# Interface variants of an antibody Fv against a CENP-V/GFA domain protein

The surface covered by the antibody, on a CENP-V/GFA domain-containing protein from Hyphomicrobiales, consisted mainly of strands and their connecting loops. It combined a polar turn, exposed hydrophobic patches and scattered charges. All structures and binding outcomes described here were predicted computationally, and none was measured.

Target sequence: MPADHTASCSCGSLRLSFRGEPLRVYACACLECQRATGSAFAYRARFRRDAVTEDQGERRRFRRITENGHWMDNIFCPTCGSLVYMEAEVIPEQLVVSVGCFGEPKFAAPATLFWAKRKHDWYGLHEAIRLVD

Starting design: VH: QVQLVQSGAEVKKPGASVKVSCKASGYTIYLRPTNWMRQAPGQGLEWMGWIYKMFETATYADKFQGRVTFTLDTSISTAYMELSRLRSDDTAVYYCAREGSTDGVKVRAFAIWGQGTLVTVSS VL: DVVMTQSPLSLPVTLGQPASISCRSSQSLYDKGQGTGLHWYLQKPGQSPQLLIYLASNRFSGVPDRFSGSGSGTDFTLKISRVEAEDVGVYYCMQAPGILYTFGQGTKLEIK

Predicted starting complex, target first:
């Protein structure tokens, strides 16, 4: 009944499960998020660390510096390369999950697209989604 | 042009609260932390904490935990610092500052500061 | 808590002479992602602070090259090669390798 959400990498070896709904779902079109995902934007969900119910698999991390000088760690599967989740310096009690890794096409839509000035011109978003430049 | 403009001077009695505003222009306030500092007369700078709207989080220096609250009104691009249960030693100039450089360097230094707001707490 | 200690606290200097200000932290300011999280500010009389040096040794845009910063780990130095009248004010170091920041006590530079 209440959805637990399981994020996994492409090969299935890196897996995290979360109890309940995310704190926030958002998208980010900053150039580093586009680069890190290889996509037009990153689609992310924030969860509390204490919502994790399953956590397994080898992982590696790449520390990057955000536009504001804070670090953010991209955590990915060393076997298949999927960027499954991130940790951010500014929210140490949360995990930021790549929504695509849930494999749920009906997962909650992002409330906001951050860095919207950097989005590609060819796509639009549902009018309820707030754009933040 | 990036700038921060703060509210005017205030005089308060001990036990009251004060709310200082910091209006940002030339950038999107949600996407960068706003830091707060204060400086008592004749004293050094003291960091109070920051708010980061994008991540819906704030951090407060231990000294101010429980007495200070940071908020942000995104519709008017304005950050607020509210300090409660004021004492005479809270008399200070209060500053807001934006994290990050204006020259493209990704750094946590404060390149842009507000002009300061004098808060006087007197009986 | 990181303690930042500046010396001297008062620095009278003759115009045209060099000045040196020391800043010491109670723990290393190195951050693997950012580098050395130590910044210097100048607060001129009656003004808001202004950024001079970031990440220990990098001059901020518009800062004259007579200002230089050095140091690593826990010991840092700001130098002014030839002090000018416009350099009068209070100099602060600030530690920022993480998300909790601390200023030094300040060094007041005055012309003799």
């Amino acid at each position: 009944m209440p959805a637990d959400h399981t994020a996994s990498c492409s090969c299935g070896s890196l897996r995290l499960s979360f109890r309940g709904e995310p704190l926030r779902v958002y998208a980010c079109a900053c150039l580093e998020c586009q680069r890190a995902t290889g996509s037009a934007f990153a689609y992310r969900a924030r969860f509390r660390r204490d919502a994790v119910t399953e956590d397994q698999g080898e992982r590696r991390r790449f520390r990057r510096i955000t536009e504001n000088g804070h670090w953010m760690d991209n955590i990915f599967c060393p076997t298949c390369g999927s960027l499954v989740y991130m940790e951010a310096e500014v929210i140490p009690e949360q995990l930021v999950v790549s929504v695509g890794c849930f494999g749920e096409p009906k997962f909650a839509a992002p409330a906001t697209l951050f860095w919207a000035k950097r989005k590609h011109d060819w796509y639009g978003l549902h009018e309820a989604i707030r754009l933040v430049d | 042009q990036v700038q921060l403009v703060q509210s005017g001077a205030e005089v308060k009695k001990p036990g009251a609260s004060v709310k200082v505003s910091c209006k940002a222009s030339g950038y999107t306030i949600y996407l960068r932390p706003t830091n707060w500092m204060r400086q008592a007369p004749g004293q050094g700078l003291e960091w109070m904490g920051w708010i980061y709207k994008m991540f819906e989080t704030a951090t407060y220096a231990d000294k101010f935990q429980g007495r200070v609250t940071f908020t942000l009104d995104t519709s008017i691009s304005t950050a607020y610092m509210e300090l409660s249960r004021l004492r005479s030693d809270d008399t200070a100039v209060y500053y807001c500052a934006r994290e990050g450089s204006t020259d493209g360097v990704k750094v946590r230094a404060f390149a842009i500061w507000g002009q300061g707001t004098l808060v006087t707490v007197s009986s | 808590d990181v303690v930042m200690t500046q010396s001297p606290l008062s620095l009278p200097v003759t115009l045209g002479q060099p000045a040196s200000i020391s800043c010491r932290s109670s723990q290393s300011l190195y951050d693997k992602g950012q580098g050395t999280g130590l910044h210097w500010y100048l607060q001129k009389p009656g003004q808001s602070p202004q950024l001079l040096i970031y990440l220990a040794s990098n001059r901020f845009s518009g800062v004259p090259d007579r200002f230089s910063g050095s140091g690593s780990g826990t010991d840092f130095t700001l130098k002014i090669s030839r002090v000018e009248a416009e350099d009068v004010g209070v100099y602060y170091c600030m530690q920022a390798p993480g998300i909790l920041y601390t200023f030094g006590q300040g060094t007041k530079l005055e012309i003799k």

Binder residues are marked HC (heavy chain) or LC (light chain), and unmarked residues belong to the target. Numbering is sequential along each chain, not by an antibody scheme. Each round altered the working design, the best obtained up to that point.

## Round 1: HC F55L + HC R108Q

HC Phe55 lay against Val90 and Ile91, its backbone hydrogen-bonded to Arg46. HC Arg108 bonded to the Gly69 backbone, touched His70 and formed a salt bridge with Glu89. The predicted effect of replacing both was neutral, and the working design stood.

The Val90 contact and the arginine's polar bonds disappeared. New hydrogen bonds, from LC Gly98 to Glu89 and LC Tyr101 to His70, may have compensated.

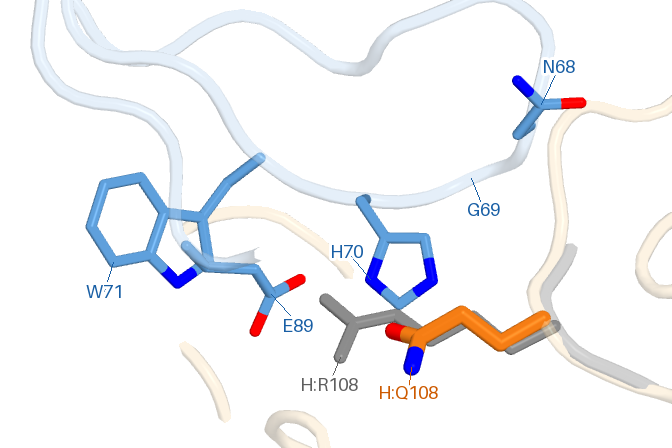
HC R108Q near Gly69, His70 and Glu89, with the old side chain gray, the new one orange and target residues blue. Throughout, dashed lines are the polar contacts of just the one model drawn; the text counts only contacts that most of the models share.

## Round 2: HC E56D

HC Glu56 formed salt bridges with Arg24 and Arg46. Per the model, shortening it probably left recognition intact, and the change was not adopted. Aspartate reached both arginines, suggesting that charge mattered more than length.

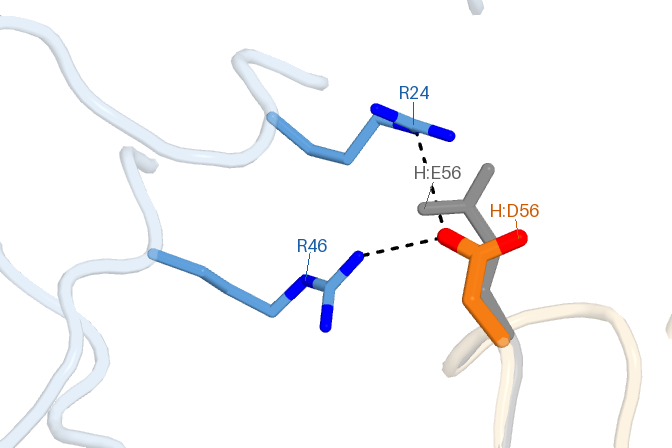
HC E56D beside Arg24 and Arg46.

## Round 3: HC E56K + HC R108I + LC G98K + LC I99R

HC Glu56 and HC Arg108 made the salt bridges already described, LC Gly98 grazed Glu89, and LC Ile99 rested on Glu89 and Val90. Benchmarked against the working design, this variant ranked far lower for predicted binding.

No reliable complex emerged. A lysine facing Arg24 and Arg46 plausibly caused repulsion, although no change was isolated.

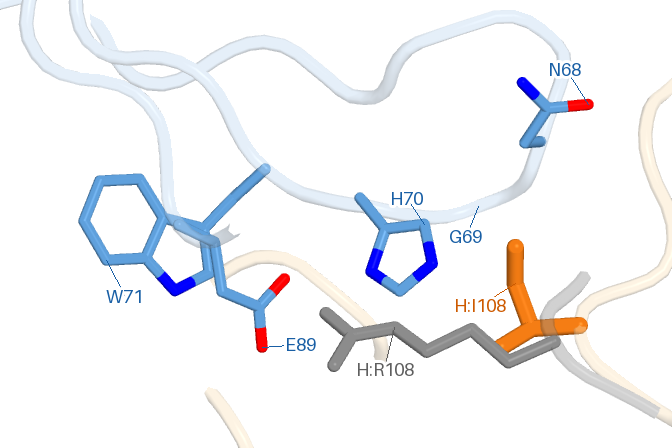
HC R108I near His70 and Glu89, overlaid on the earlier pose.

## Round 4: HC Y30F + HC L31V + HC Y52R + LC D31N

HC Tyr30 touched Val132, while HC Leu31 covered Phe114, Trp115 and Val132. HC Tyr52 bonded to Asn68 and touched Val90, and LC Asp31 paired with Arg63. Together, the changes were predicted to impair binding severely.

The model could not place this variant with confidence. Poorer hydrophobic packing, a lost aromatic ring and a neutralized charge could each have contributed.

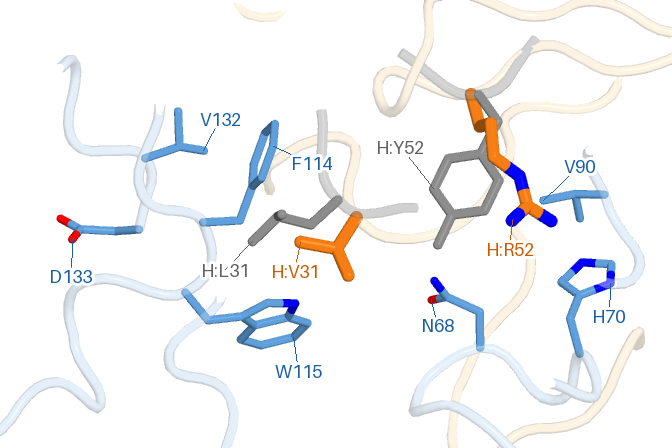
HC L31V + HC Y52R near Asn68, Val90 and Trp115, overlaid on the earlier pose.

## Round 5: HC T57W + HC V107Q + HC R108H + LC Q34V

HC Thr57 sat against Ile91, and HC Arg108 engaged Gly69, His70 and Glu89. HC Val107 and LC Gln34 both brushed Gly69. With these residues replaced, the modelled hold on the target was far looser.

No dependable geometry remained to explain why, though crowding at Ile91 and weaker attraction to Glu89 were both possible.

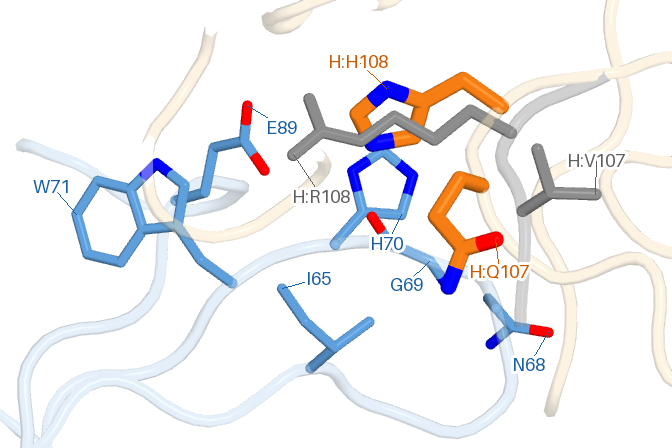
HC R108H + HC V107Q near Gly69, His70 and Glu89, overlaid on the earlier pose.

## Round 6: HC T57W

HC Thr57, the CDR-H2 neighbour of Ile91, was changed alone. The predicted effect on binding was strongly negative.

Again the binder found no convincing placement, probably because the indole needed more room than the site offered. This change could by itself have accounted for round 5.

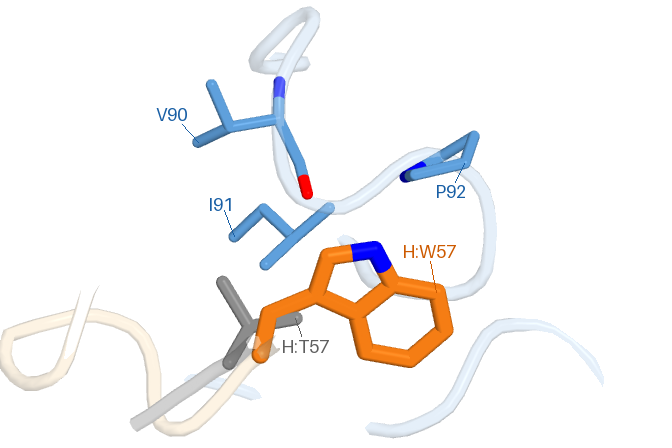
HC T57W beside Val90, Ile91 and Pro92.

## Round 7: HC R108K

HC Arg108, in CDR-H3, spanned Gly69, His70 and Glu89. Per the model, lysine probably enhanced recognition, and it entered the working design.

Lysine kept the packing and the Glu89 salt bridge but gave up the Gly69 hydrogen bond. Its smaller charged group may have fitted more easily, but the contacts alone did not explain the gain.

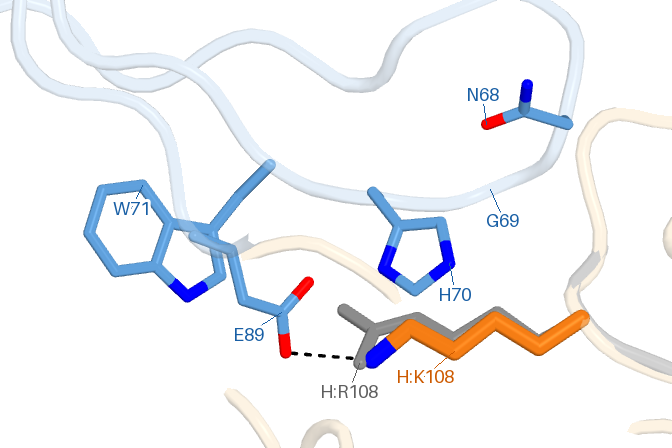
HC R108K beside Gly69, His70 and Glu89.

## Round 8: HC E99Q + LC G33D

HC Glu99 hydrogen-bonded to His70, while LC Gly33 scarcely reached Arg63 and Ile65. Against the working design, the variant ranked higher for predicted binding, and both changes were kept.

HC Gln99 bonded to His70 and also to the Asn68 backbone, consistent with an amide's ability to donate hydrogen bonds. LC Asp33 formed a salt bridge with Arg63, and LC Gln34 gained a bond to Glu89. Either change could have supplied the benefit.

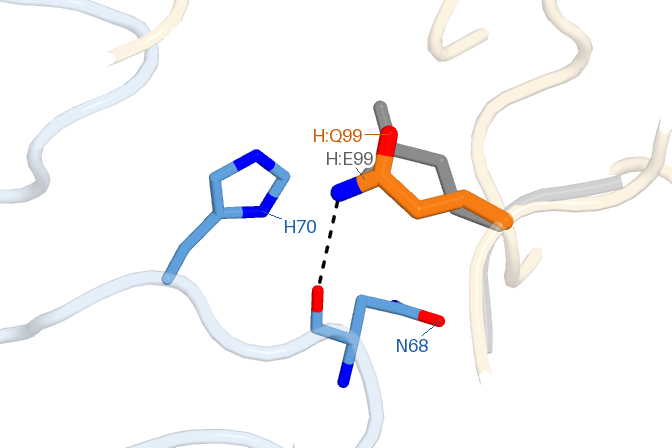
HC E99Q beside Asn68 and His70.

## Round 9: HC P33N + HC F55W + HC Q99T + HC V105E

HC Pro33 touched Asn68, HC Phe55 covered Val90 and Ile91, HC Gln99 linked Asn68 and His70, and HC Val105 skimmed Glu67. By prediction, the combination probably impaired binding, and it was discarded.

HC Trp55 reached further, to Tyr26, Arg46, Met72 and Val96, but HC Thr99 lacked the glutamine's hydrogen bonds and HC Arg32 released Asn68. These polar losses may have outweighed the extra packing.

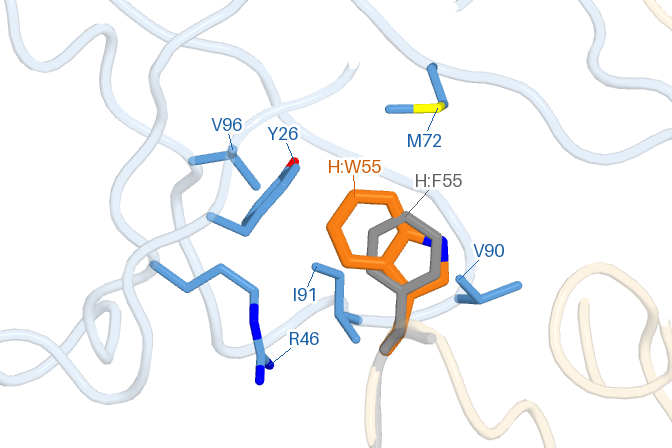
HC F55W among Tyr26, Arg46, Met72, Val90, Ile91 and Val96.

## Round 10: HC T28W + HC F55A + HC K106E + LC Q34N

HC Thr28 grazed Asp133, and HC Phe55 covered Val90 and Ile91. HC Lys106 lay along Ile65, Thr66 and Glu67, while LC Gln34 bonded to Gly69 and Glu89. After the changes, the computed hold was much looser.

The structure was too uncertain to interpret. Lost aromatic packing, an acid beside Glu67 and a shortened amide were all plausible causes.

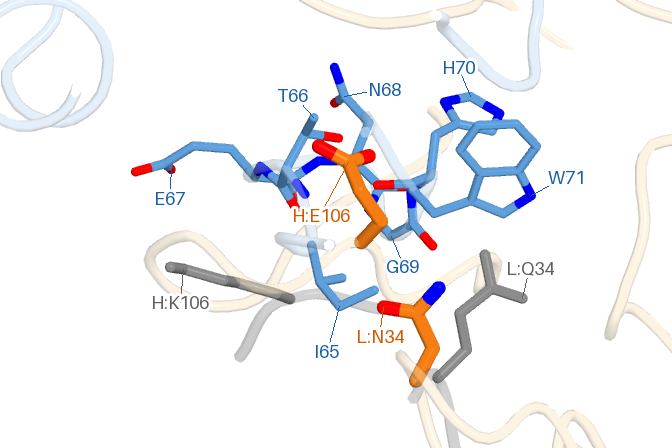
HC K106E + LC Q34N near Ile65, Glu67 and Gly69, overlaid on the earlier pose.

## Round 11: HC L31P + HC V107I

HC Leu31 touched Trp115 and bonded to Asn68 through its backbone, while HC Val107 lightly met the turn around Asn68. The predicted effect of the pair was neutral, and neither was retained.

Proline preserved the leucine's contacts and isoleucine stayed peripheral, which probably explained the tolerance.

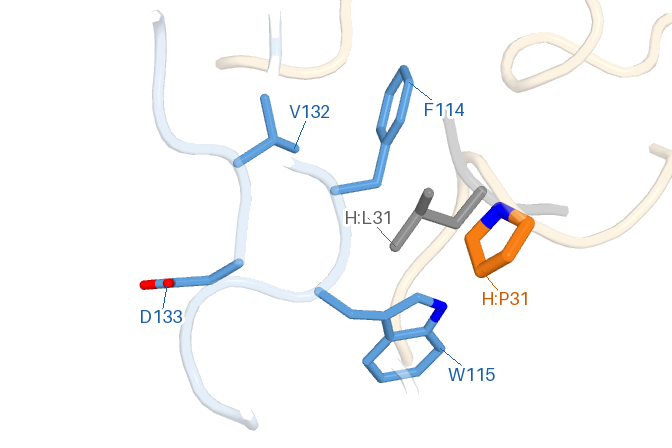
HC L31P near Phe114, Trp115 and Val132.

## Round 12: HC T28S + HC Y30T + HC R32I + HC P33I

In CDR-H1, HC Thr28 bordered Asp133, and HC Tyr30 touched Phe114 and Val132 while bonding to Arg130. HC Arg32 engaged Glu67 and Asn68, and HC Pro33 rested on Asn68. Per the model, these changes probably enhanced recognition, and all were carried forward.

HC Thr30 kept the hydrophobic contacts, HC Ile33 added a backbone hydrogen bond to Asn68, and HC Phe55 settled against Arg46 and Met72. Closer seating may have outweighed the loss of the Arg130 bond and the salt bridges to Glu67 and Arg63, though no single change could be credited.

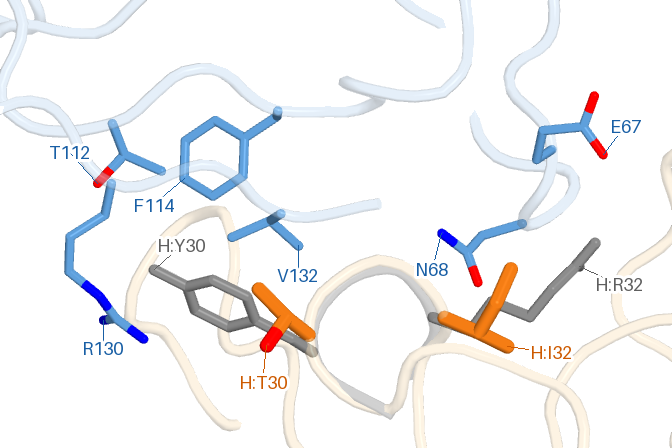
HC Y30T + HC R32I near Glu67, Asn68, Phe114 and Arg130.

## Round 13: HC M54E + LC Q34K

HC Met54 leaned on Phe114, while LC Gln34 touched Ile65 and bonded to Glu89 and the Gly69 backbone. The changes left the predicted hold looser and were dropped.

HC Glu54 still met Phe114, probably a poor partner for a carboxylate. LC Lys34 gained a salt bridge with Glu89 but lost the Gly69 bond, so either change could have been responsible.

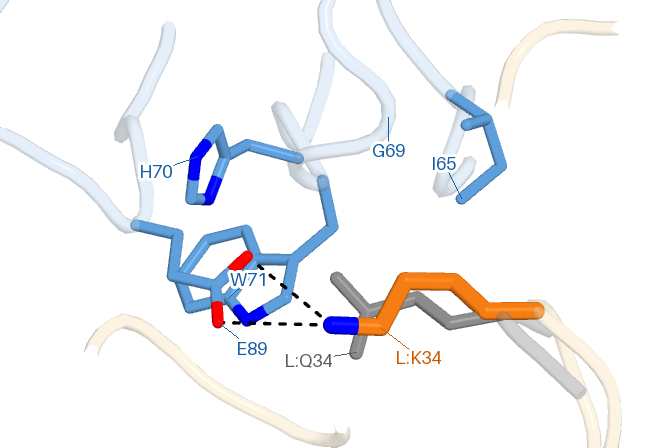
LC Q34K beside Ile65, Gly69 and Glu89.

## Round 14: HC S28M + HC E56F + HC V107G + LC G98N

HC Glu56 paired with Arg24 and Arg46, whereas HC Ser28, HC Val107 and LC Gly98 made only glancing contacts. In the model, this combination probably impaired binding, and by a wide margin.

HC Phe56 lay against both arginines and Phe114 but could form no salt bridges. Loss of the acid was the likeliest cause, consistent with rounds 2 and 3, although it was never tested alone.

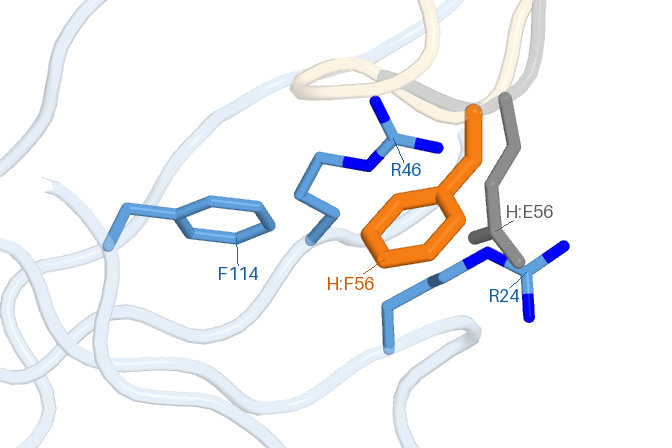
HC E56F beside Arg24, Arg46 and Phe114.

## Round 15: HC Y52T

HC Tyr52 hydrogen-bonded to Asn68 and rested on Val90. With threonine, the modelled hold was looser, and the working design stood.

HC Thr52 made no consistent contact with the target, presumably being too short to reach either loop.

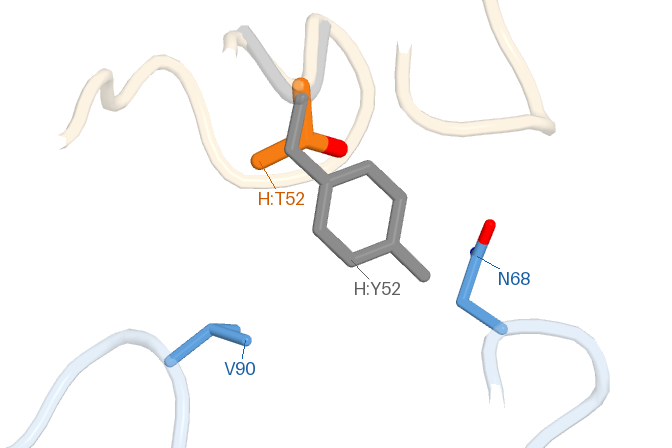
HC Y52T near Asn68 and Val90.

## The resulting design and the target's preferences

The best design came from round 12 and ranked far above the start for predicted binding. It carried HC T28S + HC Y30T + HC R32I + HC P33I + HC E99Q + HC R108K + LC G33D.

Final design: VH: QVQLVQSGAEVKKPGASVKVSCKASGYSITLIITNWMRQAPGQGLEWMGWIYKMFETATYADKFQGRVTFTLDTSISTAYMELSRLRSDDTAVYYCARQGSTDGVKVKAFAIWGQGTLVTVSS VL: DVVMTQSPLSLPVTLGQPASISCRSSQSLYDKDQGTGLHWYLQKPGQSPQLLIYLASNRFSGVPDRFSGSGSGTDFTLKISRVEAEDVGVYYCMQAPGILYTFGQGTKLEIK

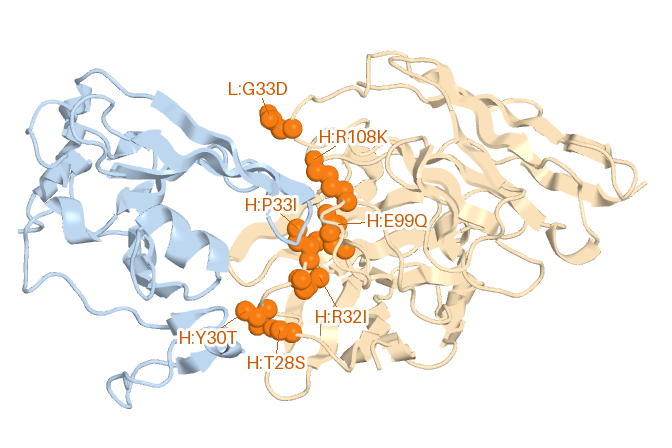
The final complex, with the target pale blue, the binder pale orange and side chains that differ from the start as orange spheres.

The predictions favored hydrogen bonding to the turn from Asn68 to His70, supplied by HC Tyr52, HC Gln99, LC Gln34, LC Tyr101 and the HC Ile33 backbone. They also favored an acid of either length at HC 56, facing Arg24 and Arg46, and lysine at HC 108, facing Glu89. Hydrophobic residues completed the interface: HC Leu31 and HC Met54 around Phe114, and HC Trp50 and HC Phe55 around Val90.

The clearest changes to avoid, each tested alone, were bulky tryptophan at HC 57 and short threonine at HC 52. Combined changes argued less directly against removing the acid at HC 56, reducing HC 55 to alanine, or placing acids at HC 54 or HC 106. Added packing or salt bridges did not ensure better predicted binding when bonds to the turn were lost.